# Editing a nanobody against the omega subunit of bacterial RNA polymerase

The surface that this nanobody covers on the omega subunit of bacterial DNA-directed RNA polymerase is formed by helices and adjoining loops. It combines aliphatic side chains with acidic and polar residues and exposed backbone. All structures and binding effects described here are computed, and none comes from an experimental measurement.

Target sequence: MVCLDEVTPVIKPTLEELLDQVENKYALVIATAKRARQVKDGSLPMVDIDSANPVTVALEEIATGKIRVEE

Starting nanobody: DVQLVESGGGSVQAGGSLRLSCAASGRTFSKLAMAWFRQAPGKEREFVVAIRISRGTTSYADSVKGRFTISVDNAKDTVYLQMNSLKPEDTAVYYCAAGSFLSSREDYYFYWGLGTQVTVSS

Backbone model:
């Protein structure tokens, strides 16, 4: 019997995936680290995802436009 | 902010062609990822194609590869969707969308047009 999940998991962004899409890679890395630190320190996520990992949360926020990457 | 206006929709017989346009206005066009999504009646909206404007990098849904082509006119801040070999299952409202990163996920896109109807008859 195949007991596959009937819900396809949402593919979460990776840092590598987003870095491949930007001109200023340092700005993206810094923004990700800064936001991940804020989340780890208790700031509320701006996204509703099935992960408590602060880096994963930050990447989701950046990818979906909740966090602006500044140069 | 970015405003998106689609045009070019209409009715066509199976096997025919249409070209959709999406004119973007507002912020820097070259920094956008732009996409087309479509929604048939009673179905979930689905990914069709996306392009990273600055790089020209594209990603197509398997169901449209070889038939649909996205292109860009940077002078007019406009993307086009050339749709060839149309099938009745391509009938849908087509939405232009824009965001910061290229993806098949619709929640990457935070600017959306109102959509344009495409109808393909047998």
């Amino acid at each position: 019997m195949v007991c596959l999940d009937e819900v396809t998991p949402v593919i979460k962004p990776t840092l590598e995936e987003l870095l491949d899409q930007v001109e200023n890679k340092y700005a993206l890395v810094i923004a990700t680290a800064k936001r991940a630190r804020q989340v780890k320190d208790g700031s509320l996520p701006m996204v509703d995802i099935d992960s408590a990992n602060p880096v994963t949360v930050a990447l989701e926020e950046i990818a979906t436009g909740k966090i602006r990457v500044e140069e | 902010d970015v405003q998106l206006v689609e045009s070019g929709g209409g009715s066509v017989q199976a096997g025919g062609s249409l070209r959709l346009s999406c004119a973007a206005s507002g912020r820097t066009f070259s920094k956008l990822a732009m996409a087309w999504f479509r929604q048939a009646p009673g179905k979930e909206r689905e990914f069709v194609v996306a392009i990273r404007i600055s790089r020209g990098t594209t990603s197509y849904a398997d169901s449209v590869k070889g038939r649909f082509t996205i292109s860009v006119d940077n002078a007019k801040d406009t993307v086009y969707l050339q749709m060839n070999s149309l099938k009745p299952e391509d009938t849908a409202v087509y939405y232009c969308a824009a965001g910061s990163f290229l993806s098949s996920r619709e929640d990457y896109y935070f600017y959306w047009g109102l959509g344009t109807q495409v109808t393909v008859s047998s």

Residues are numbered sequentially along each chain, not by an antibody convention. The starting binder meets the target through CDR3, at Phe101, Leu102, Arg105, Tyr108 and Phe110, and through CDR2, at Arg52 and Arg55. Each trial edits the best design so far, initially this one.

## Aspartate in place of Phe101

The binder's Phe101 rests against a largely nonpolar patch formed by the target's Leu18, Gln21, Val22, Ile62 and Ala63. With aspartate in its place, predicted affinity decreases sharply. The variant cannot be placed reliably on the target, probably because a small charged group loses the ring's packing and is costly to bury.

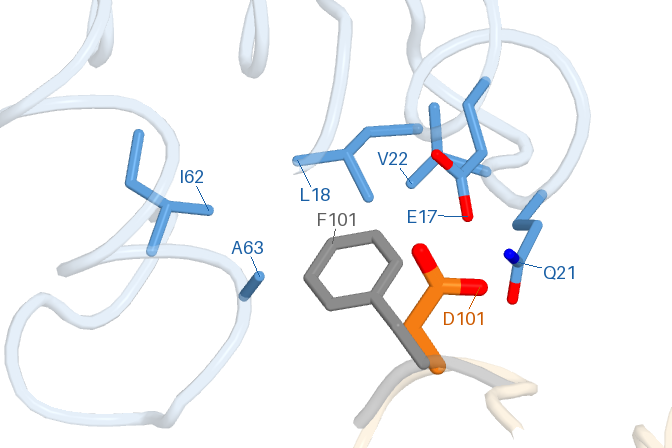
Aspartate in place of Phe101, laid onto the earlier pose near target Leu18, Val22 and Ile62, with the old side chain gray, the new one orange and target residues blue. Only one of the repeated predictions is pictured each time, with dashes for its possible hydrogen bonds; a bond that most other predictions lack is treated as absent in the text.

## Aspartate in place of Arg105

The binder's Arg105 touches target Val10, hydrogen-bonds to the backbone of Ile11 and forms a salt bridge with Glu60. If aspartate is introduced, the computed verdict is severe impairment. No dependable binding arrangement emerges, plausibly because attraction to Glu60 becomes repulsion.

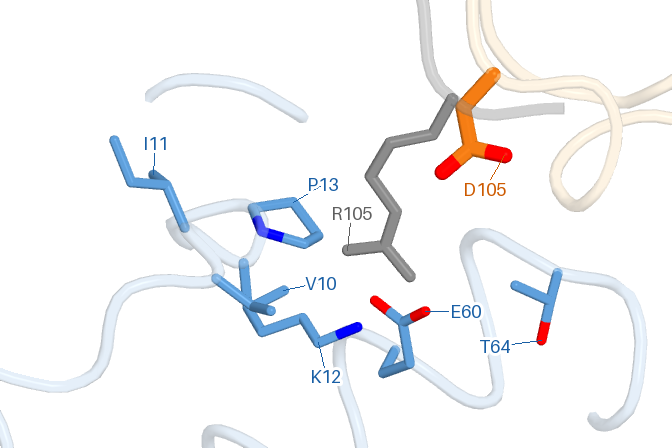
Aspartate in place of Arg105, with target Val10, Ile11 and Glu60.

## Valine in place of Arg105

Valine offers a neutral replacement for the same binder arginine, which bridges target Ile11 and Glu60. This variant should come out far behind the best design so far. Its position on the target is uncertain, suggesting that avoiding repulsion is not enough and that arginine's reach and positive charge matter.

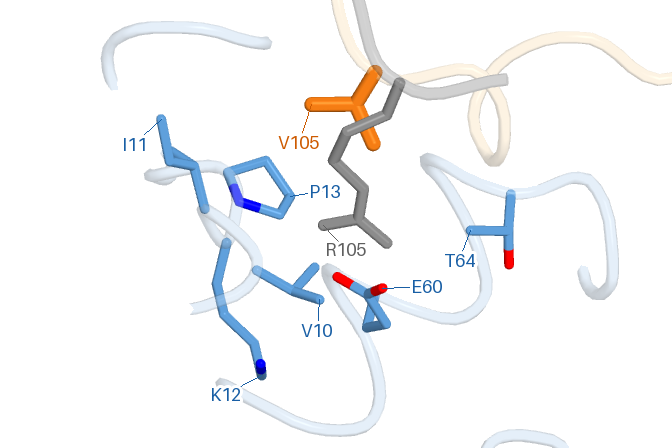
Valine in place of Arg105, with target Val10, Ile11 and Glu60.

## Isoleucine in place of Leu102

The binder's Leu102 hydrogen-bonds through its backbone to target Gln21. With isoleucine, predicted affinity is roughly maintained, and the starting design is kept. The bond persists, as seems reasonable for a main-chain interaction, while binder Asp107 gains a contact with target Thr64 to no evident benefit.

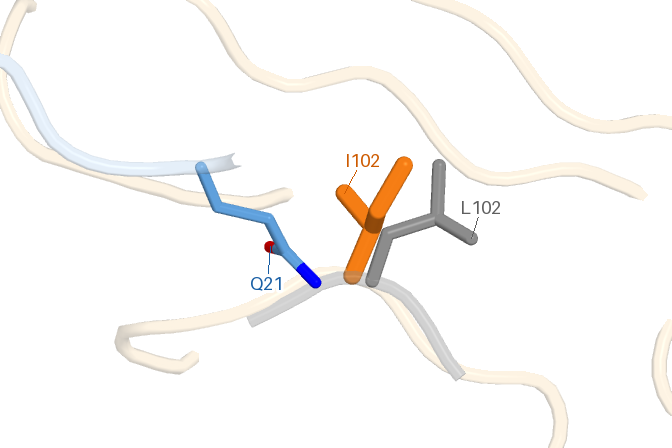
Isoleucine in place of Leu102, with target Gln21.

## Tryptophan in place of Arg105 and lysine in place of Phe110

This pair replaces the binder's partner for target Glu60 and the ring that lies against target Thr64 and Gly65. The predicted verdict is a large impairment. No convincing complex forms in the model. Losing the salt bridge could be sufficient, but the effects of the two edits cannot be separated.

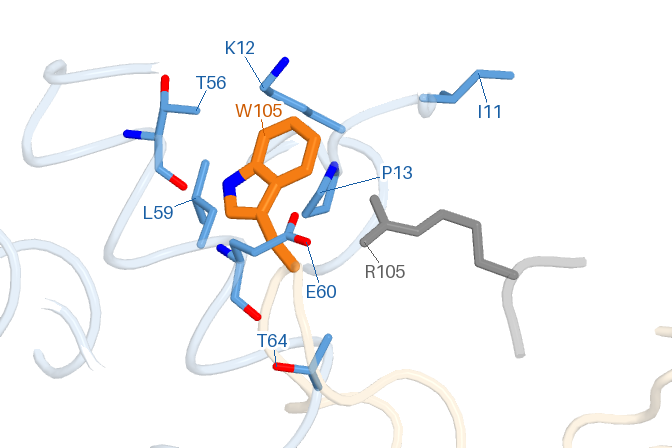
Tryptophan in place of Arg105, laid onto the earlier pose near target Ile11, Pro13 and Glu60.

## Isoleucine in place of Tyr108

The binder's Tyr108 lies against target Ala63. With isoleucine there, the design is expected to fall far behind the best design so far. The binding geometry is unresolved, perhaps because a branched side chain cannot reproduce the broad, flat face that tyrosine offers a small residue.

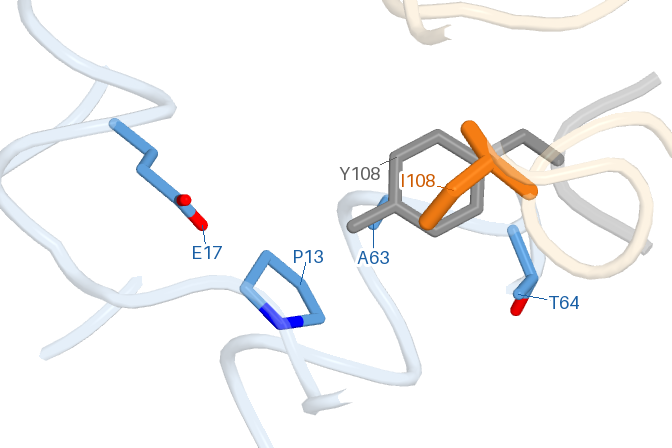
Isoleucine in place of Tyr108, with target Pro13, Ala63 and Thr64.

## Tyrosine in place of both Arg52 and Phe101

The binder's Arg52 hydrogen-bonds to the backbone of target Gln21, while Phe101 covers the neighbouring nonpolar patch. Following both edits, predicted affinity decreases. The model gives no trustworthy placement. Added ring bulk near Gln21 might be responsible, but this trial cannot assign the loss to either position.

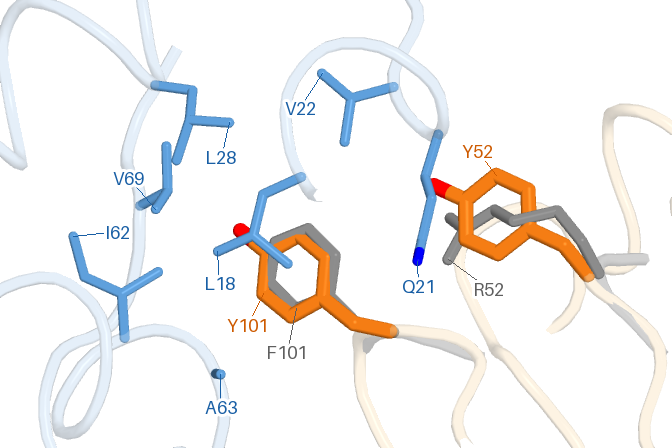
Tyrosine in place of Arg52 and Phe101, with target Leu18, Gln21, Val22 and Ile62.

## Methionine in place of Phe110

The binder's Phe110 sits against target Thr64 and Gly65. If methionine is introduced, the computed verdict is improvement, and the edit is carried forward. Met110 touches only Gly65, and binder Arg52 now also leans on target Gln21. A flexible nonpolar chain may settle against the exposed backbone at glycine more easily than a rigid ring.

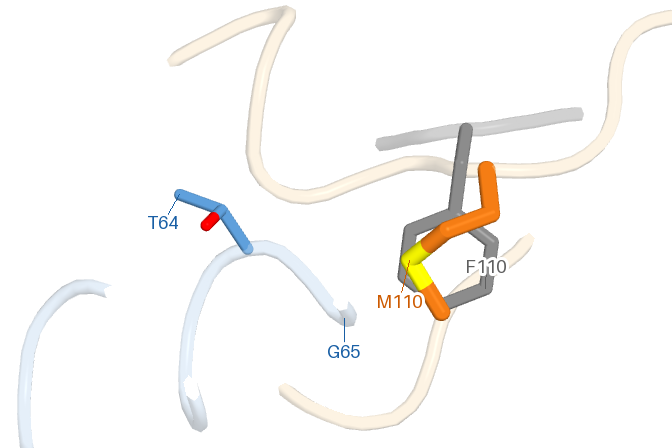
Methionine in place of Phe110, with target Thr64 and Gly65.

## Tryptophan in place of Phe101

Tryptophan enlarges the binder ring that covers target Leu18, Gln21, Val22, Ile62 and Ala63. The variant should come out far behind the best design so far. Yet Trp101 keeps those contacts, reaches target Leu28 and hydrogen-bonds to the backbone of Ile62. Binder Arg55 also bonds to the backbone of target Val22, and binder Tyr108 meets target Pro13. These contacts do not explain the loss, although the larger ring may strain the fit.

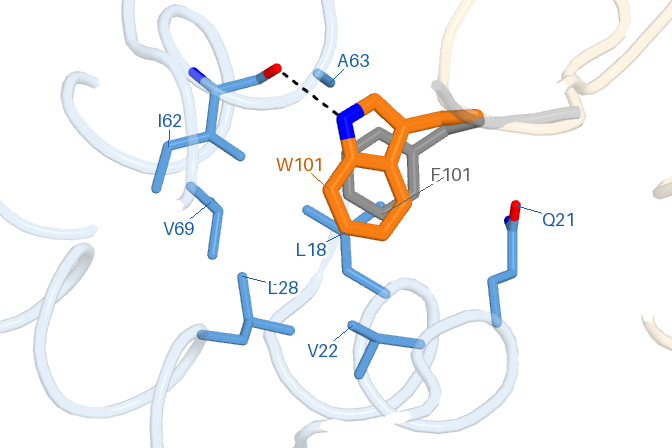
Tryptophan in place of Phe101, with target Leu18, Val22, Leu28 and Ile62.

## Leucine in place of Arg52 and tyrosine in place of Phe101

The binder's Arg52 now both touches and hydrogen-bonds to target Gln21, and Phe101 occupies the nonpolar patch. With this pair, predicted affinity increases, and both edits are retained. Leu52 stays against Gln21 without the hydrogen bond, while Tyr101 preserves the old ring's contacts. Compact nonpolar packing may suit position 52 better than the tyrosine tried earlier. However, that trial also lacked Met110, and neither edit is isolated here.

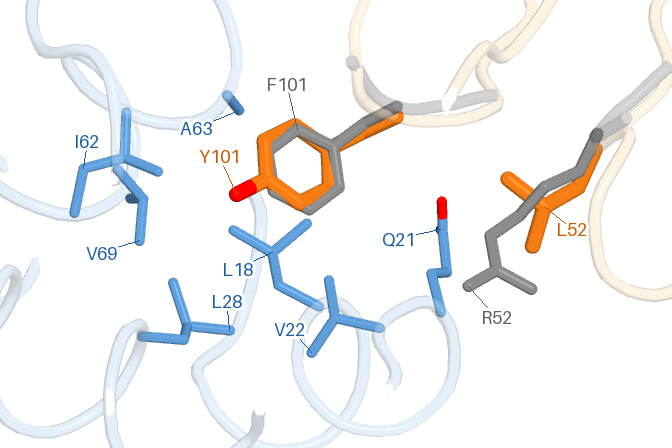
Leucine in place of Arg52 and tyrosine in place of Phe101, with target Leu18, Gln21, Val22 and Ile62.

## Proline in place of Leu102

Binder Leu102 contributes a backbone hydrogen bond to target Gln21. If proline is introduced, the expected verdict is severe impairment. The binder finds no well-defined position. Unlike isoleucine, proline lacks an amide hydrogen and restricts the main chain, so it could break that bond or reshape CDR3.

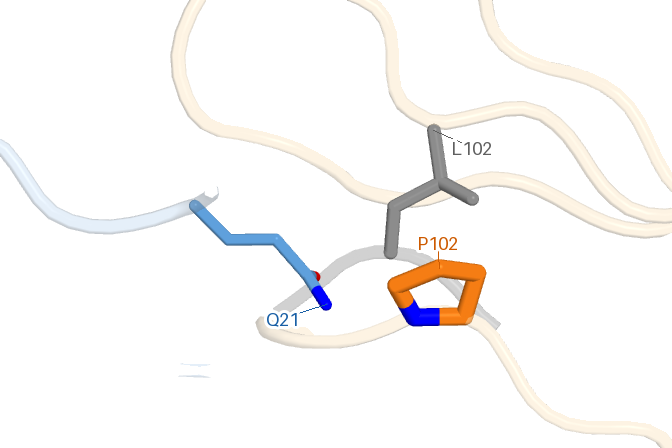
Proline in place of Leu102, with target Gln21.

## Histidine in place of Met110

The binder's Met110 rests on target Gly65. With histidine, the design should come out far behind the best design so far. His110 touches both Thr64 and Gly65 of the target and hydrogen-bonds to their backbone, so the contacts alone do not account for the result. The new bonds may fail to repay the cost of stripping water from a polar ring.

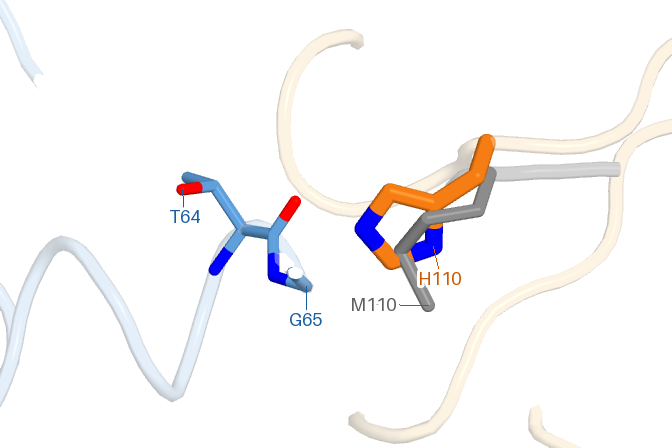
Histidine in place of Met110, with target Thr64 and Gly65.

## Proline in place of Arg105

In the best design so far, the steady contact of binder Arg105 is its salt bridge to target Glu60. With proline, predicted affinity decreases steeply. The complex is no longer modelled with confidence, consistent with loss of the charge pair and perhaps distortion of the loop.

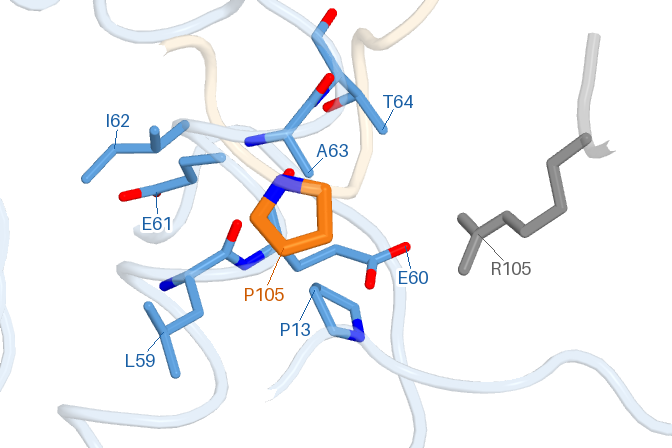
Proline in place of Arg105, laid onto the earlier pose near target Pro13, Glu60 and Thr64.

## Glutamate in place of Leu52 and tryptophan in place of Tyr101

Binder Leu52 touches target Gln21, and Tyr101 covers the patch around target Leu18 and Ile62. If both are replaced, the computed verdict is a large impairment. No reliable placement is found. Tryptophan already fared badly alone and may suffice to explain this, leaving the effect of glutamate uncertain.

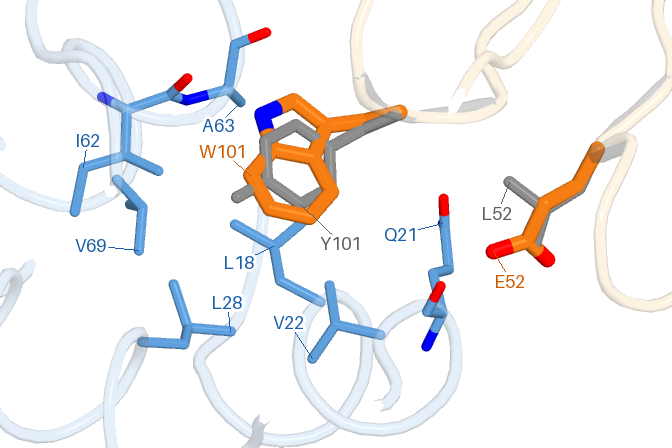
Glutamate in place of Leu52 and tryptophan in place of Tyr101, laid onto the earlier pose near target Leu18, Gln21 and Ile62.

## Isoleucine in place of Tyr108, with Leu52, Tyr101 and Met110 present

Binder Tyr108 now contacts target Thr64 as well as Ala63. In this setting, isoleucine is predicted to come out far behind the best design so far. The binding mode is again uncertain, suggesting that the retained edits do not relieve the need for tyrosine.

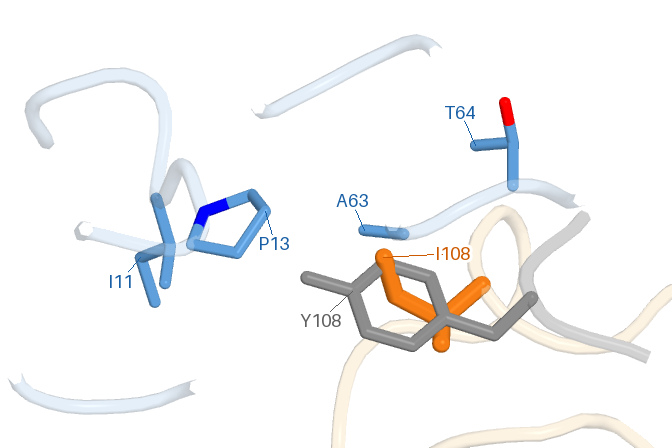
Isoleucine in place of Tyr108, with target Ile11, Pro13, Ala63 and Thr64.

## Leucine in place of Tyr108

Leucine presents a differently branched chain where the binder's tyrosine meets target Ala63 and Thr64. Predicted affinity decreases greatly. This variant also lacks a credible bound arrangement, which points to loss of the ring or its hydroxyl, more than to isoleucine's particular shape.

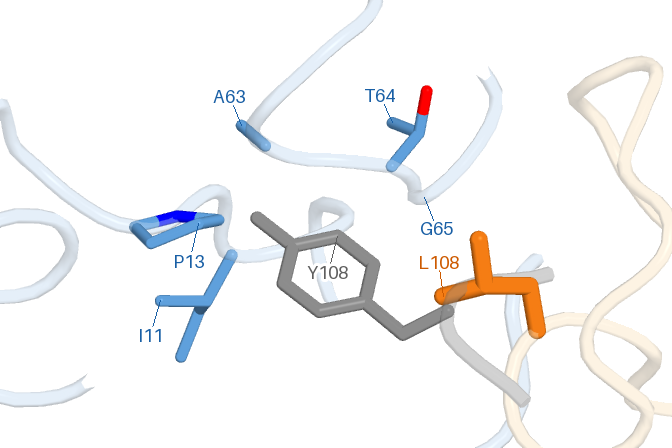
Leucine in place of Tyr108, with target Ala63, Thr64 and Gly65.

## Tyrosine in place of Arg105 and methionine in place of Tyr108

These edits replace the binder residues that pair with target Glu60 and cover target Ala63 and Thr64. The expected verdict is severe impairment. The model cannot settle on a complex. Both positions have been sensitive to single edits, so either change could be responsible.

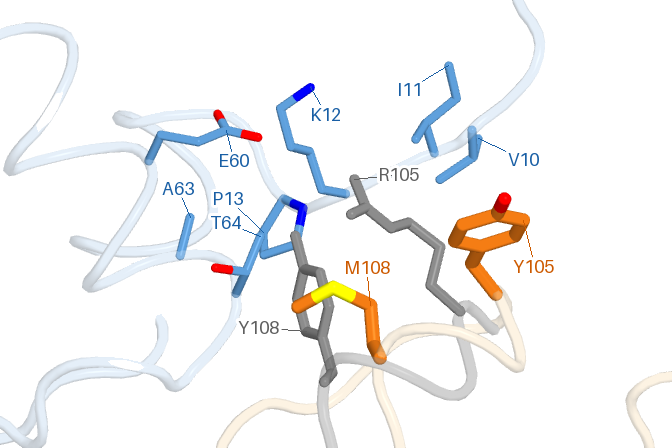
Tyrosine in place of Arg105 and methionine in place of Tyr108, with target Ile11, Glu60, Ala63 and Thr64.

## Asparagine in place of Ser100

The binder's Ser100, in CDR3, has no persistent contact with the target. With asparagine, the design should come out ahead of the best design so far, and the edit is kept. Asn100 makes no lasting contact either, so direct interactions do not explain the gain. It may help support the loop conformation that presents Tyr101.

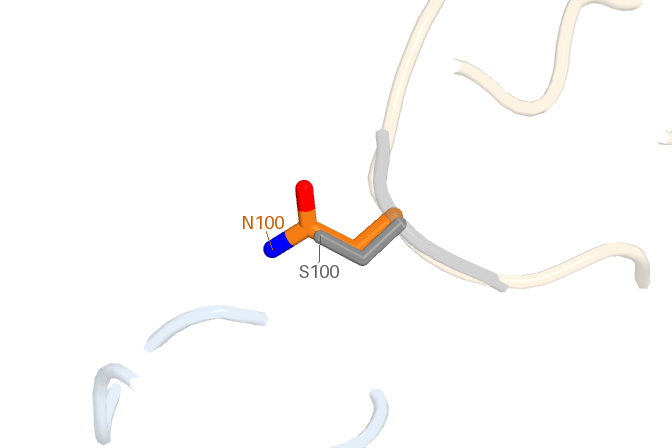
Asparagine in place of Ser100, with no target residue near enough to be drawn.

## What the target asks of a binder

The best design overall carries Leu52, Asn100, Tyr101 and Met110, and is predicted to bind far better than the starting nanobody.

Final nanobody: DVQLVESGGGSVQAGGSLRLSCAASGRTFSKLAMAWFRQAPGKEREFVVAILISRGTTSYADSVKGRFTISVDNAKDTVYLQMNSLKPEDTAVYYCAAGNYLSSREDYYMYWGLGTQVTVSS

Its interface is modelled with confidence and includes a salt bridge between binder Lys31 and target Glu71. Binder Asp107 touches target Thr64 but remains near the like-charged Glu60. Neither binder position was edited.

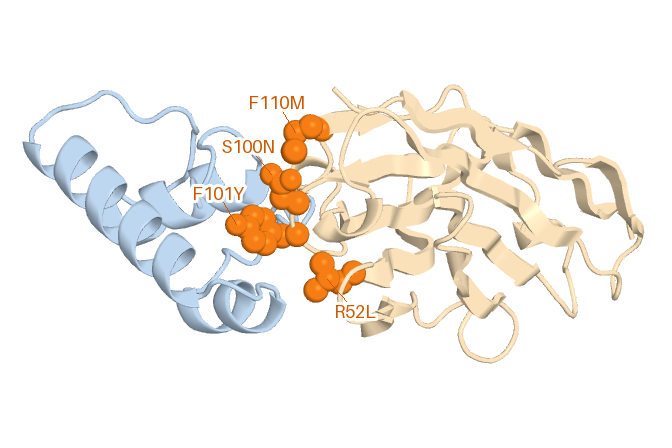
The final complex, with the target pale blue, the binder pale orange and side chains that differ from the start as orange spheres.

The predictions favor an interface carried by binder positions 101, 105 and 108. Position 101 suits phenylalanine or tyrosine against the target's Leu18, Gln21, Val22, Ile62 and Ala63. Position 105 calls for arginine, which pairs with target Glu60 and reaches Val10 and the Ile11 backbone. Position 108 favors tyrosine over target Ala63.

Around this core, they favor flexible, nonpolar methionine at binder position 110 and asparagine at 100. Leucine or isoleucine at 102 preserves the backbone bond to target Gln21, and leucine at 52 is supported only in combination with Tyr101.

The predictions argue against aspartate or tryptophan at 101, proline at 102, acidic or neutral replacements at 105, aliphatic chains at 108 and histidine at 110. As Trp101 and His110 show, additional contacts need not mean stronger predicted binding.